Fitting a nanobody to the helix and strand edge of an acylphosphatase

How does a protein grip a surface made largely of serines, asparagines and other polar side chains, all of them already well served by water? That is the problem on this face of the acylphosphatase from Photorhabdus laumondii subsp. laumondii, where a helix lies beside the edge of a β-sheet. The binder is a 124-residue nanobody. Every structure and outcome here comes from computation, and no affinity has been measured.

Target sequence: MIKYGVTIYVYGRVQGVGFRYQTFRWAKLNRLTGYVCNLHDGSVKIVAYGDSEQLNTLTHWLEQGGPPGARIDNFSSQSCAVEDIADFIVRH

Starting nanobody: QVQLVESGGGSVQAGGSLRLSCAASGSTFNLQTLAWFRQAPGKGREGVAVIASSTYYADAVKGRFTISQDNAKNTLYLQMNSLKPEDTAMYYCAATLILLDPGLVYVPPLYYYWGQGTQVTVSS

Numbering runs sequentially along each chain and follows no antibody scheme. The target's helix presents Ser52, Asn56, Thr59, His60 and Glu63, while its strands present Tyr4, Val6 and the stretch from Asn74 to Ser79. The nanobody initially meets them almost entirely through CDR3. Each candidate is made from the best design so far, the working design, and compared with it. Mutated residues always belong to the binder.

We begin with I98L. Ile98, in CDR3, rests against the target's Val6, Thr59, Gln78 and Ser79. This candidate's predicted binding is much weaker than that of the working design. Leucine keeps only Val6, and the binder's Gln1 and Asp101 also lose contacts. Since the two side chains are isomers, shape probably matters here: isoleucine's β-branch seems to suit the space between helix and sheet.

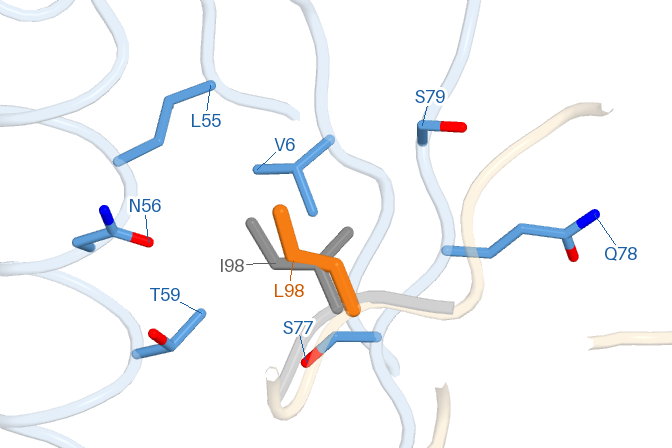
I98L beside target Val6, Thr59, Gln78 and Ser79, with the old side chain gray, the new one orange and target residues blue. Each close-up shows one of several predicted models, with close polar atoms joined by dashes; a bond that most other predictions lack is treated as absent in the text.

Next come F29Q and P109S. Phe29, in CDR1, grazes the target's Asn74, and Pro109, in CDR3, makes a backbone hydrogen bond to Ser52. Predicted affinity rises, and both mutations are carried forward. Gln29 makes no lasting contact, but Ser109 hydrogen-bonds to Ser52 and, through the backbone, to Asn56. Serine offers a hydroxyl and an amide NH that proline lacks, a plausible explanation, although the two mutations are not separated. The same Gln1 and Asp101 contacts disappear again, so they look dispensable.

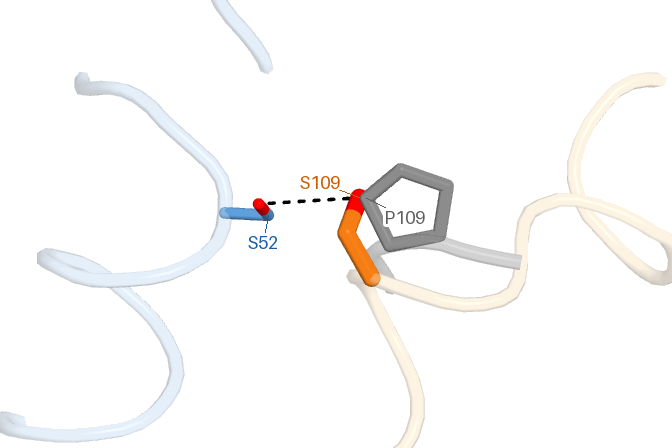
P109S beside target Ser52.

L99K and Y112D both alter CDR3. Leu99 pairs its backbone with the target's Ser77 and Ser79 and leans on Gln78, while Tyr112 lies across Asn56 and His60. The candidate is predicted to underperform the working design badly. No reliable pose emerges, so we can only suspect the cost of putting charges where large neutral side chains covered the target.

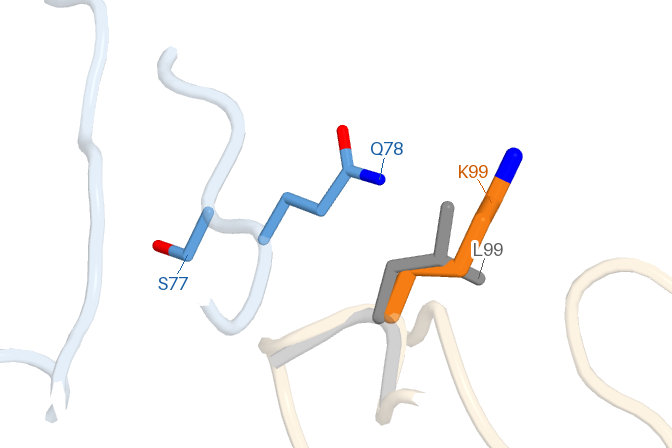
L99K laid onto the earlier design's pose, beside target Ser77 and Gln78.

L99Y and Y112K revisit those positions, on the strand edge and the helix respectively. Computed binding is far weaker. Yet Tyr99 preserves the backbone pairing, and Lys112 still covers Asn56 and His60. Elsewhere, the binder's Ile98 leaves Thr59 while Leu97 and Tyr113 gain contacts. These shifts do not explain so large a drop.

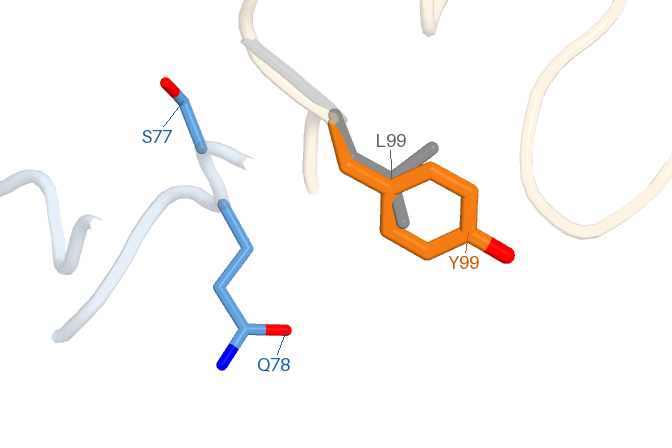
L99Y beside target Ser77 and Gln78.

Another candidate combines L97Y, D101T and S109L in CDR3. Leu97 touches the target's Thr59, Asp101 hydrogen-bonds to Ser79, and Ser109 links Ser52 with Asn56. Predicted affinity falls sharply. Tyr97 actually reaches further, to Glu63 and Phe75, and Thr101 keeps the Ser79 bonds. The visible loss is the Ser52 bond, which the side chain of Leu109 cannot make, though it may not be the whole cause.

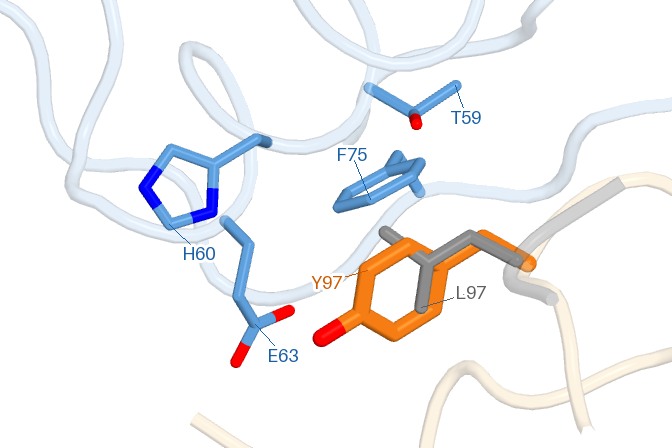
L97Y beside target Thr59, His60, Glu63 and Phe75.

N30Q, L97T and L104F change residues that rest on the target's Phe75, Thr59 and Tyr4, respectively, the first from CDR1 and the others from CDR3. In the prediction, this binder falls far short of the working design. It has no dependable pose, and with three separate contacts disturbed we cannot assign blame.

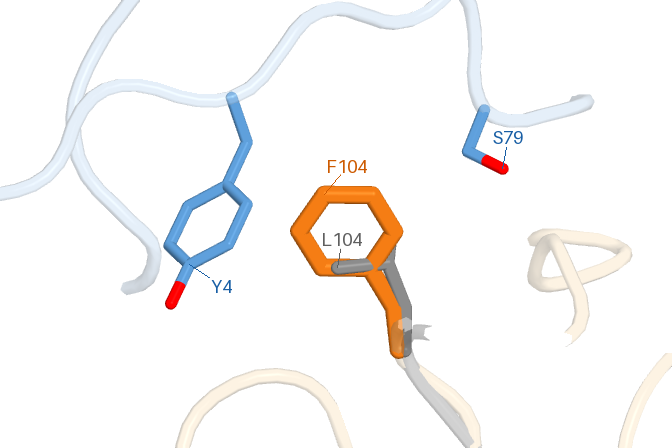
L104F laid onto the earlier design's pose, beside target Tyr4 and Ser79.

N30F alone replaces the asparagine lying against the target's Phe75. Predicted binding is stronger, and this becomes the working design. Phe30 spans Glu63, Asn74 and Phe75, while the binder's Leu97 now reaches Phe75 and Tyr113 hydrogen-bonds to Glu63. A broad ring probably buries this patch better than a small amide can, and here the credit belongs to one mutation.

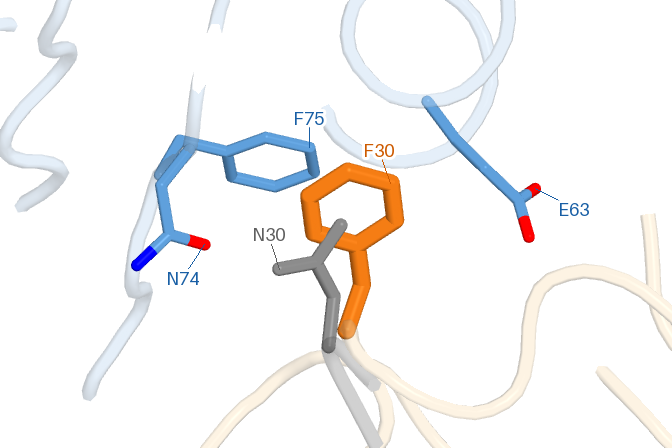
N30F beside target Glu63, Asn74 and Phe75.

L110I changes a CDR3 leucine that sits against the target's Tyr4 and Ser52. Computed affinity falls. Ile110 keeps both neighbours and acquires a backbone bond to Asn56, but Ser109 trades its two hydrogen bonds for a backbone bond to Ser52. Branching close to the main chain likely nudges the loop out of its preferred arrangement.

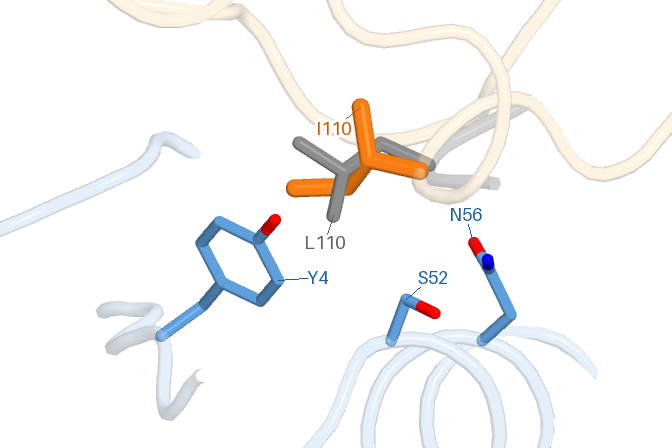
L110I beside target Tyr4, Ser52 and Asn56.

I98H, D101L and L110P together alter the isoleucine over the target's Val6, the aspartate bonded to Ser79 and the leucine by Tyr4. The candidate is predicted to bind much less well, and no credible pose is found. A polar ring in a nonpolar space, a lost carboxylate and a proline constraining the loop could each contribute.

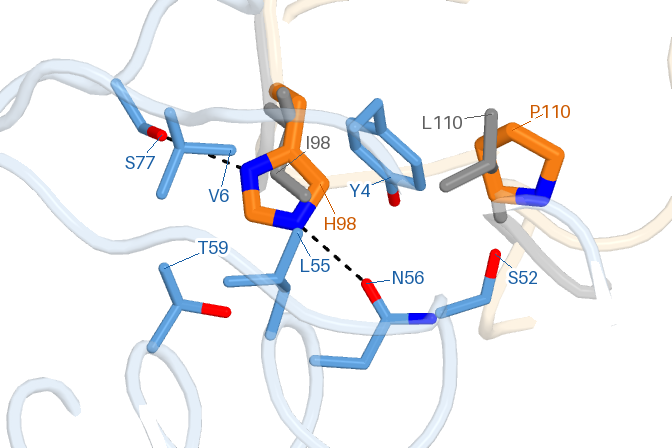
I98H and L110P among target Tyr4, Val6, Ser52, Asn56 and Thr59.

Then come L97N and Y112R. Leu97 now contacts the target's Thr59, Glu63 and Phe75, and Tyr112 covers Asn56 and His60. Modelled binding is weaker than the working design's. Arg112 keeps both contacts and adds a hydrogen bond to His60, whereas Asn97 only skims the surface. The looser fit at 97 is the likelier cause.

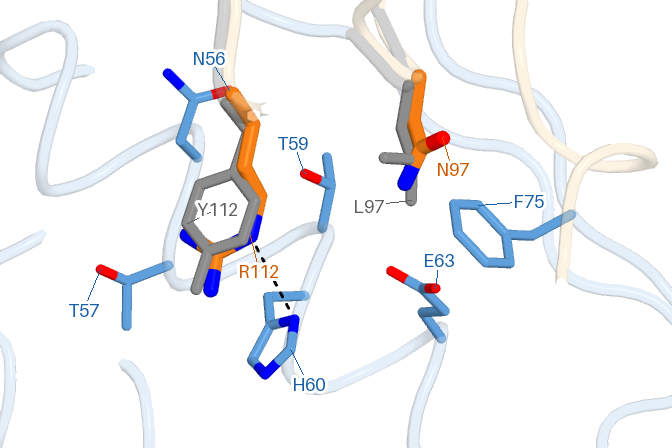
L97N and Y112R beside target Asn56, Thr59, His60, Glu63 and Phe75.

In Q32S, T96N and I98N, the first two original residues merely brush the target's Ser77 and Asn56, while Ile98 is well seated between helix and sheet. Predicted affinity drops steeply, leaving no trustworthy pose. I suspect the loss of Ile98, given the leucine result, but the other mutations cannot be excluded.

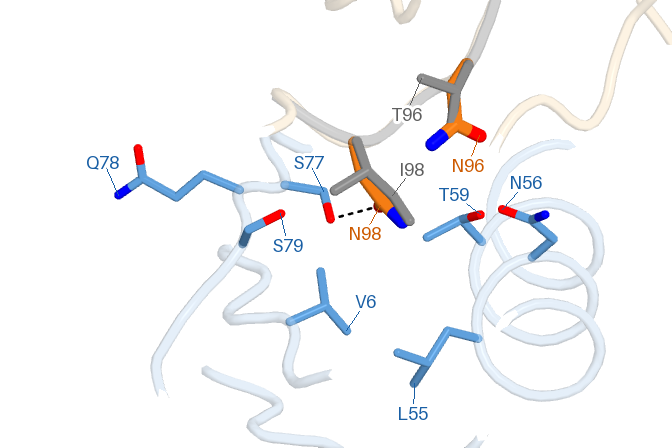
I98N and T96N beside target Val6, Asn56, Thr59, Gln78 and Ser79.

F30H, D101V and Y112W replace the ring on the target's Phe75 patch, the aspartate at Ser79 and the tyrosine over Asn56 and His60. The prediction puts this candidate far below the working design. His30 hydrogen-bonds to Asn74 and retains Phe75 but loses Glu63. Val101 keeps only the backbone bond to Ser79, and Trp112 abandons His60 for Ser52, Leu55 and Thr59, still touching Asn56. The binder's Gln1 and Ser27 also lose bonds to Glu63, so the damage may be distributed.

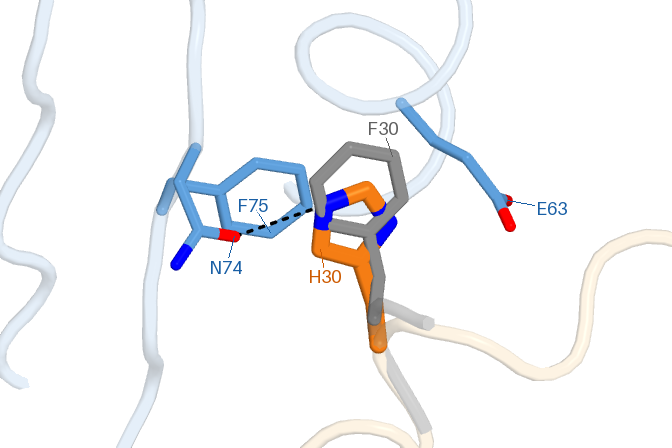
F30H beside target Glu63, Asn74 and Phe75.

L99I, S109K and Y113N involve the strand-pairing leucine, the serine bonded to the target's Ser52, and a CDR3 tyrosine that hydrogen-bonds to His60 and Glu63. Predicted binding is much weaker. Ile99 preserves the pairing, but Lys109 loses Ser52 and Asn113 makes no steady contact. Loosening both ends of the grip on the helix is a reasonable explanation.

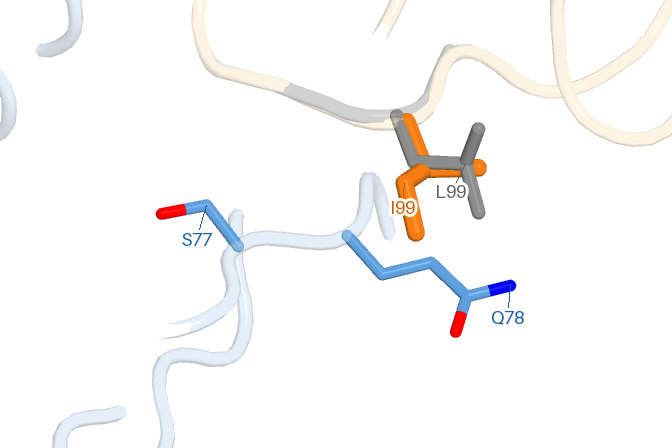
L99I beside target Ser77 and Gln78.

S109F changes only the serine that links the target's Ser52 and Asn56. Computed affinity falls. Phe109 retains the backbone bond to Asn56 but loses Ser52, just as leucine and lysine did. With nothing else mutated, this is the best evidence that a small hydroxyl side chain suits the position.

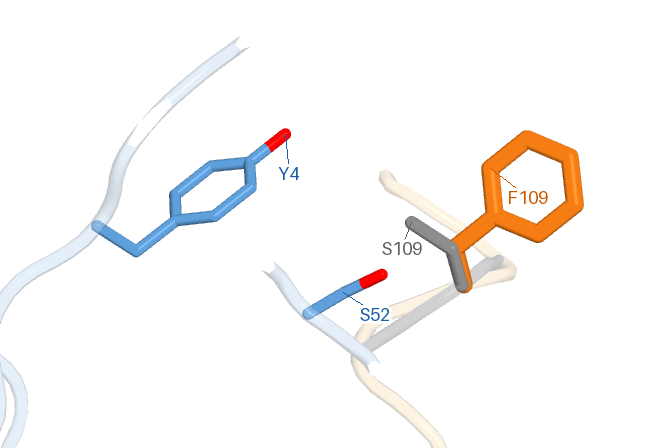
S109F beside target Tyr4 and Ser52.

T96S, L97H and P102A all lie in CDR3. Thr96 grazes the target's Asn56, Leu97 contacts Thr59, Glu63 and Phe75, and Pro102 has no steady partner. This candidate is predicted to outbind the working design and replaces it. Ser96 and Ala102 make no lasting contact, while His97 stays against Thr59 and hydrogen-bonds to it and to Glu63. The imidazole may combine the close fit that asparagine lacked with useful polarity, though the other mutations could help by reshaping the loop. The gain comes despite Ile98 losing Thr59 and Asp101 losing one bond to Ser79.

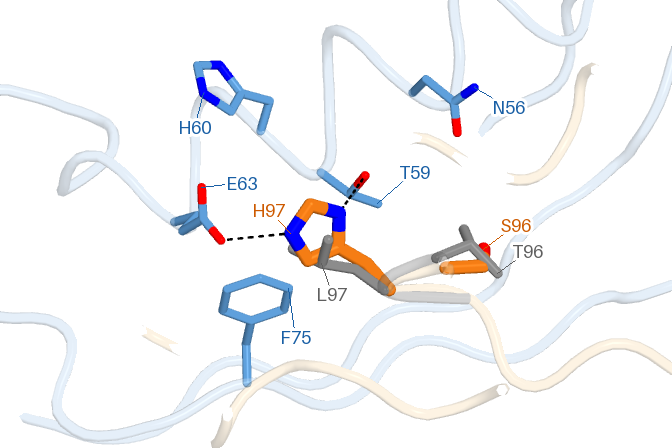
L97H and T96S beside target Asn56, Thr59, Glu63 and Phe75.

F30L, L104S and Y112S shrink the side chains on the target's Phe75 patch, on Tyr4, and on Asn56 and His60. Modelled binding is far weaker. Leu30 holds only Phe75, Ser112 scarcely reaches the helix, and His97 loses its bond to Glu63. Ser104 keeps Tyr4 and adds a hydrogen bond to Ser79, which apparently cannot repay the lost coverage.

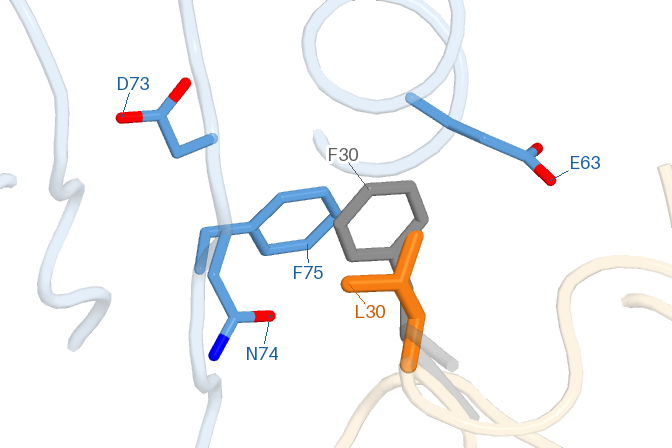
F30L beside target Glu63, Asn74 and Phe75.

F30R exchanges the ring spanning the target's Glu63, Asn74 and Phe75 for a cation. Predicted affinity falls. Arg30 forms a salt bridge with Glu63 and still touches Phe75, but it loses Asn74, and both His97 and Tyr113 lose their hydrogen bonds to Glu63. The arginine seems to compete for a carboxylate that was already well satisfied.

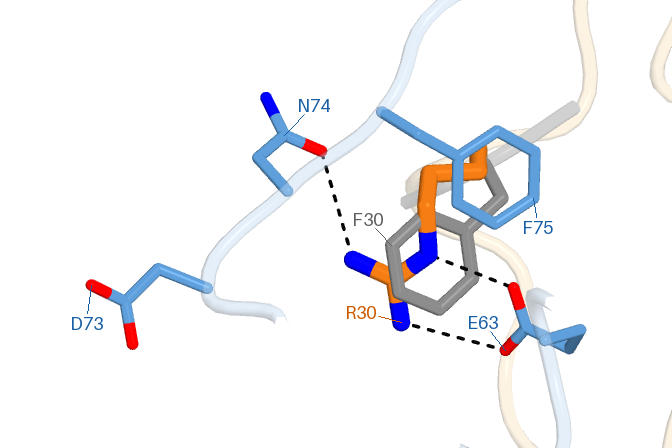
F30R beside target Glu63, Asn74 and Phe75.

The best design overall carries F29Q, N30F, T96S, L97H, P102A and P109S. It is predicted to bind far better than the starting nanobody, with a confidently modelled interface.

Final nanobody: QVQLVESGGGSVQAGGSLRLSCAASGSTQFLQTLAWFRQAPGKGREGVAVIASSTYYADAVKGRFTISQDNAKNTLYLQMNSLKPEDTAMYYCAASHILLDAGLVYVPSLYYYWGQGTQVTVSS

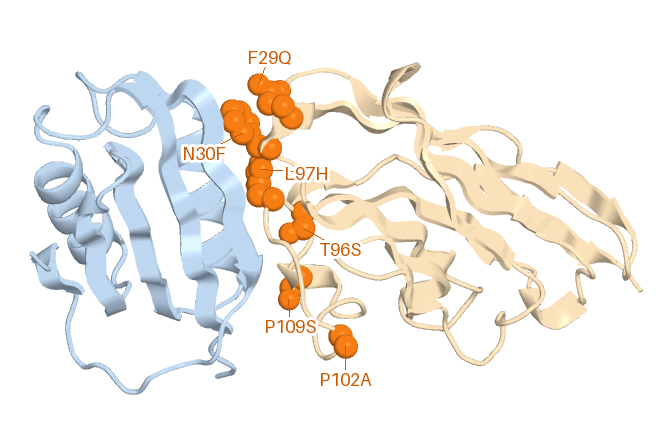
The whole final complex, with the target pale blue, the binder pale orange and side chains that differ from the start shown as orange spheres.

What the predictions favor on this target is closely fitted packing supported by well-placed hydrogen bonds. On the sheet side, they favor binder isoleucine at 98 over Val6, backbone pairing from Leu99 to Ser77 and Ser79, leucines at 104 and 110 against Tyr4, and phenylalanine at 30 across Glu63, Asn74 and Phe75. Along the helix, they favor a small hydroxyl at 109 for Ser52, tyrosine at 112 over Asn56 and His60, and neutral hydrogen-bond donors around Glu63, supplied by Ser27, His97 and Tyr113. The evidence is firmest at 30, 98, 109 and 110, where mutations were tested singly. The predictions argue against swapping isoleucine and leucine at 98 or 110, putting bulk at 109, shrinking the aromatic residues, or trading the hydrogen bonds around Glu63 for a salt bridge.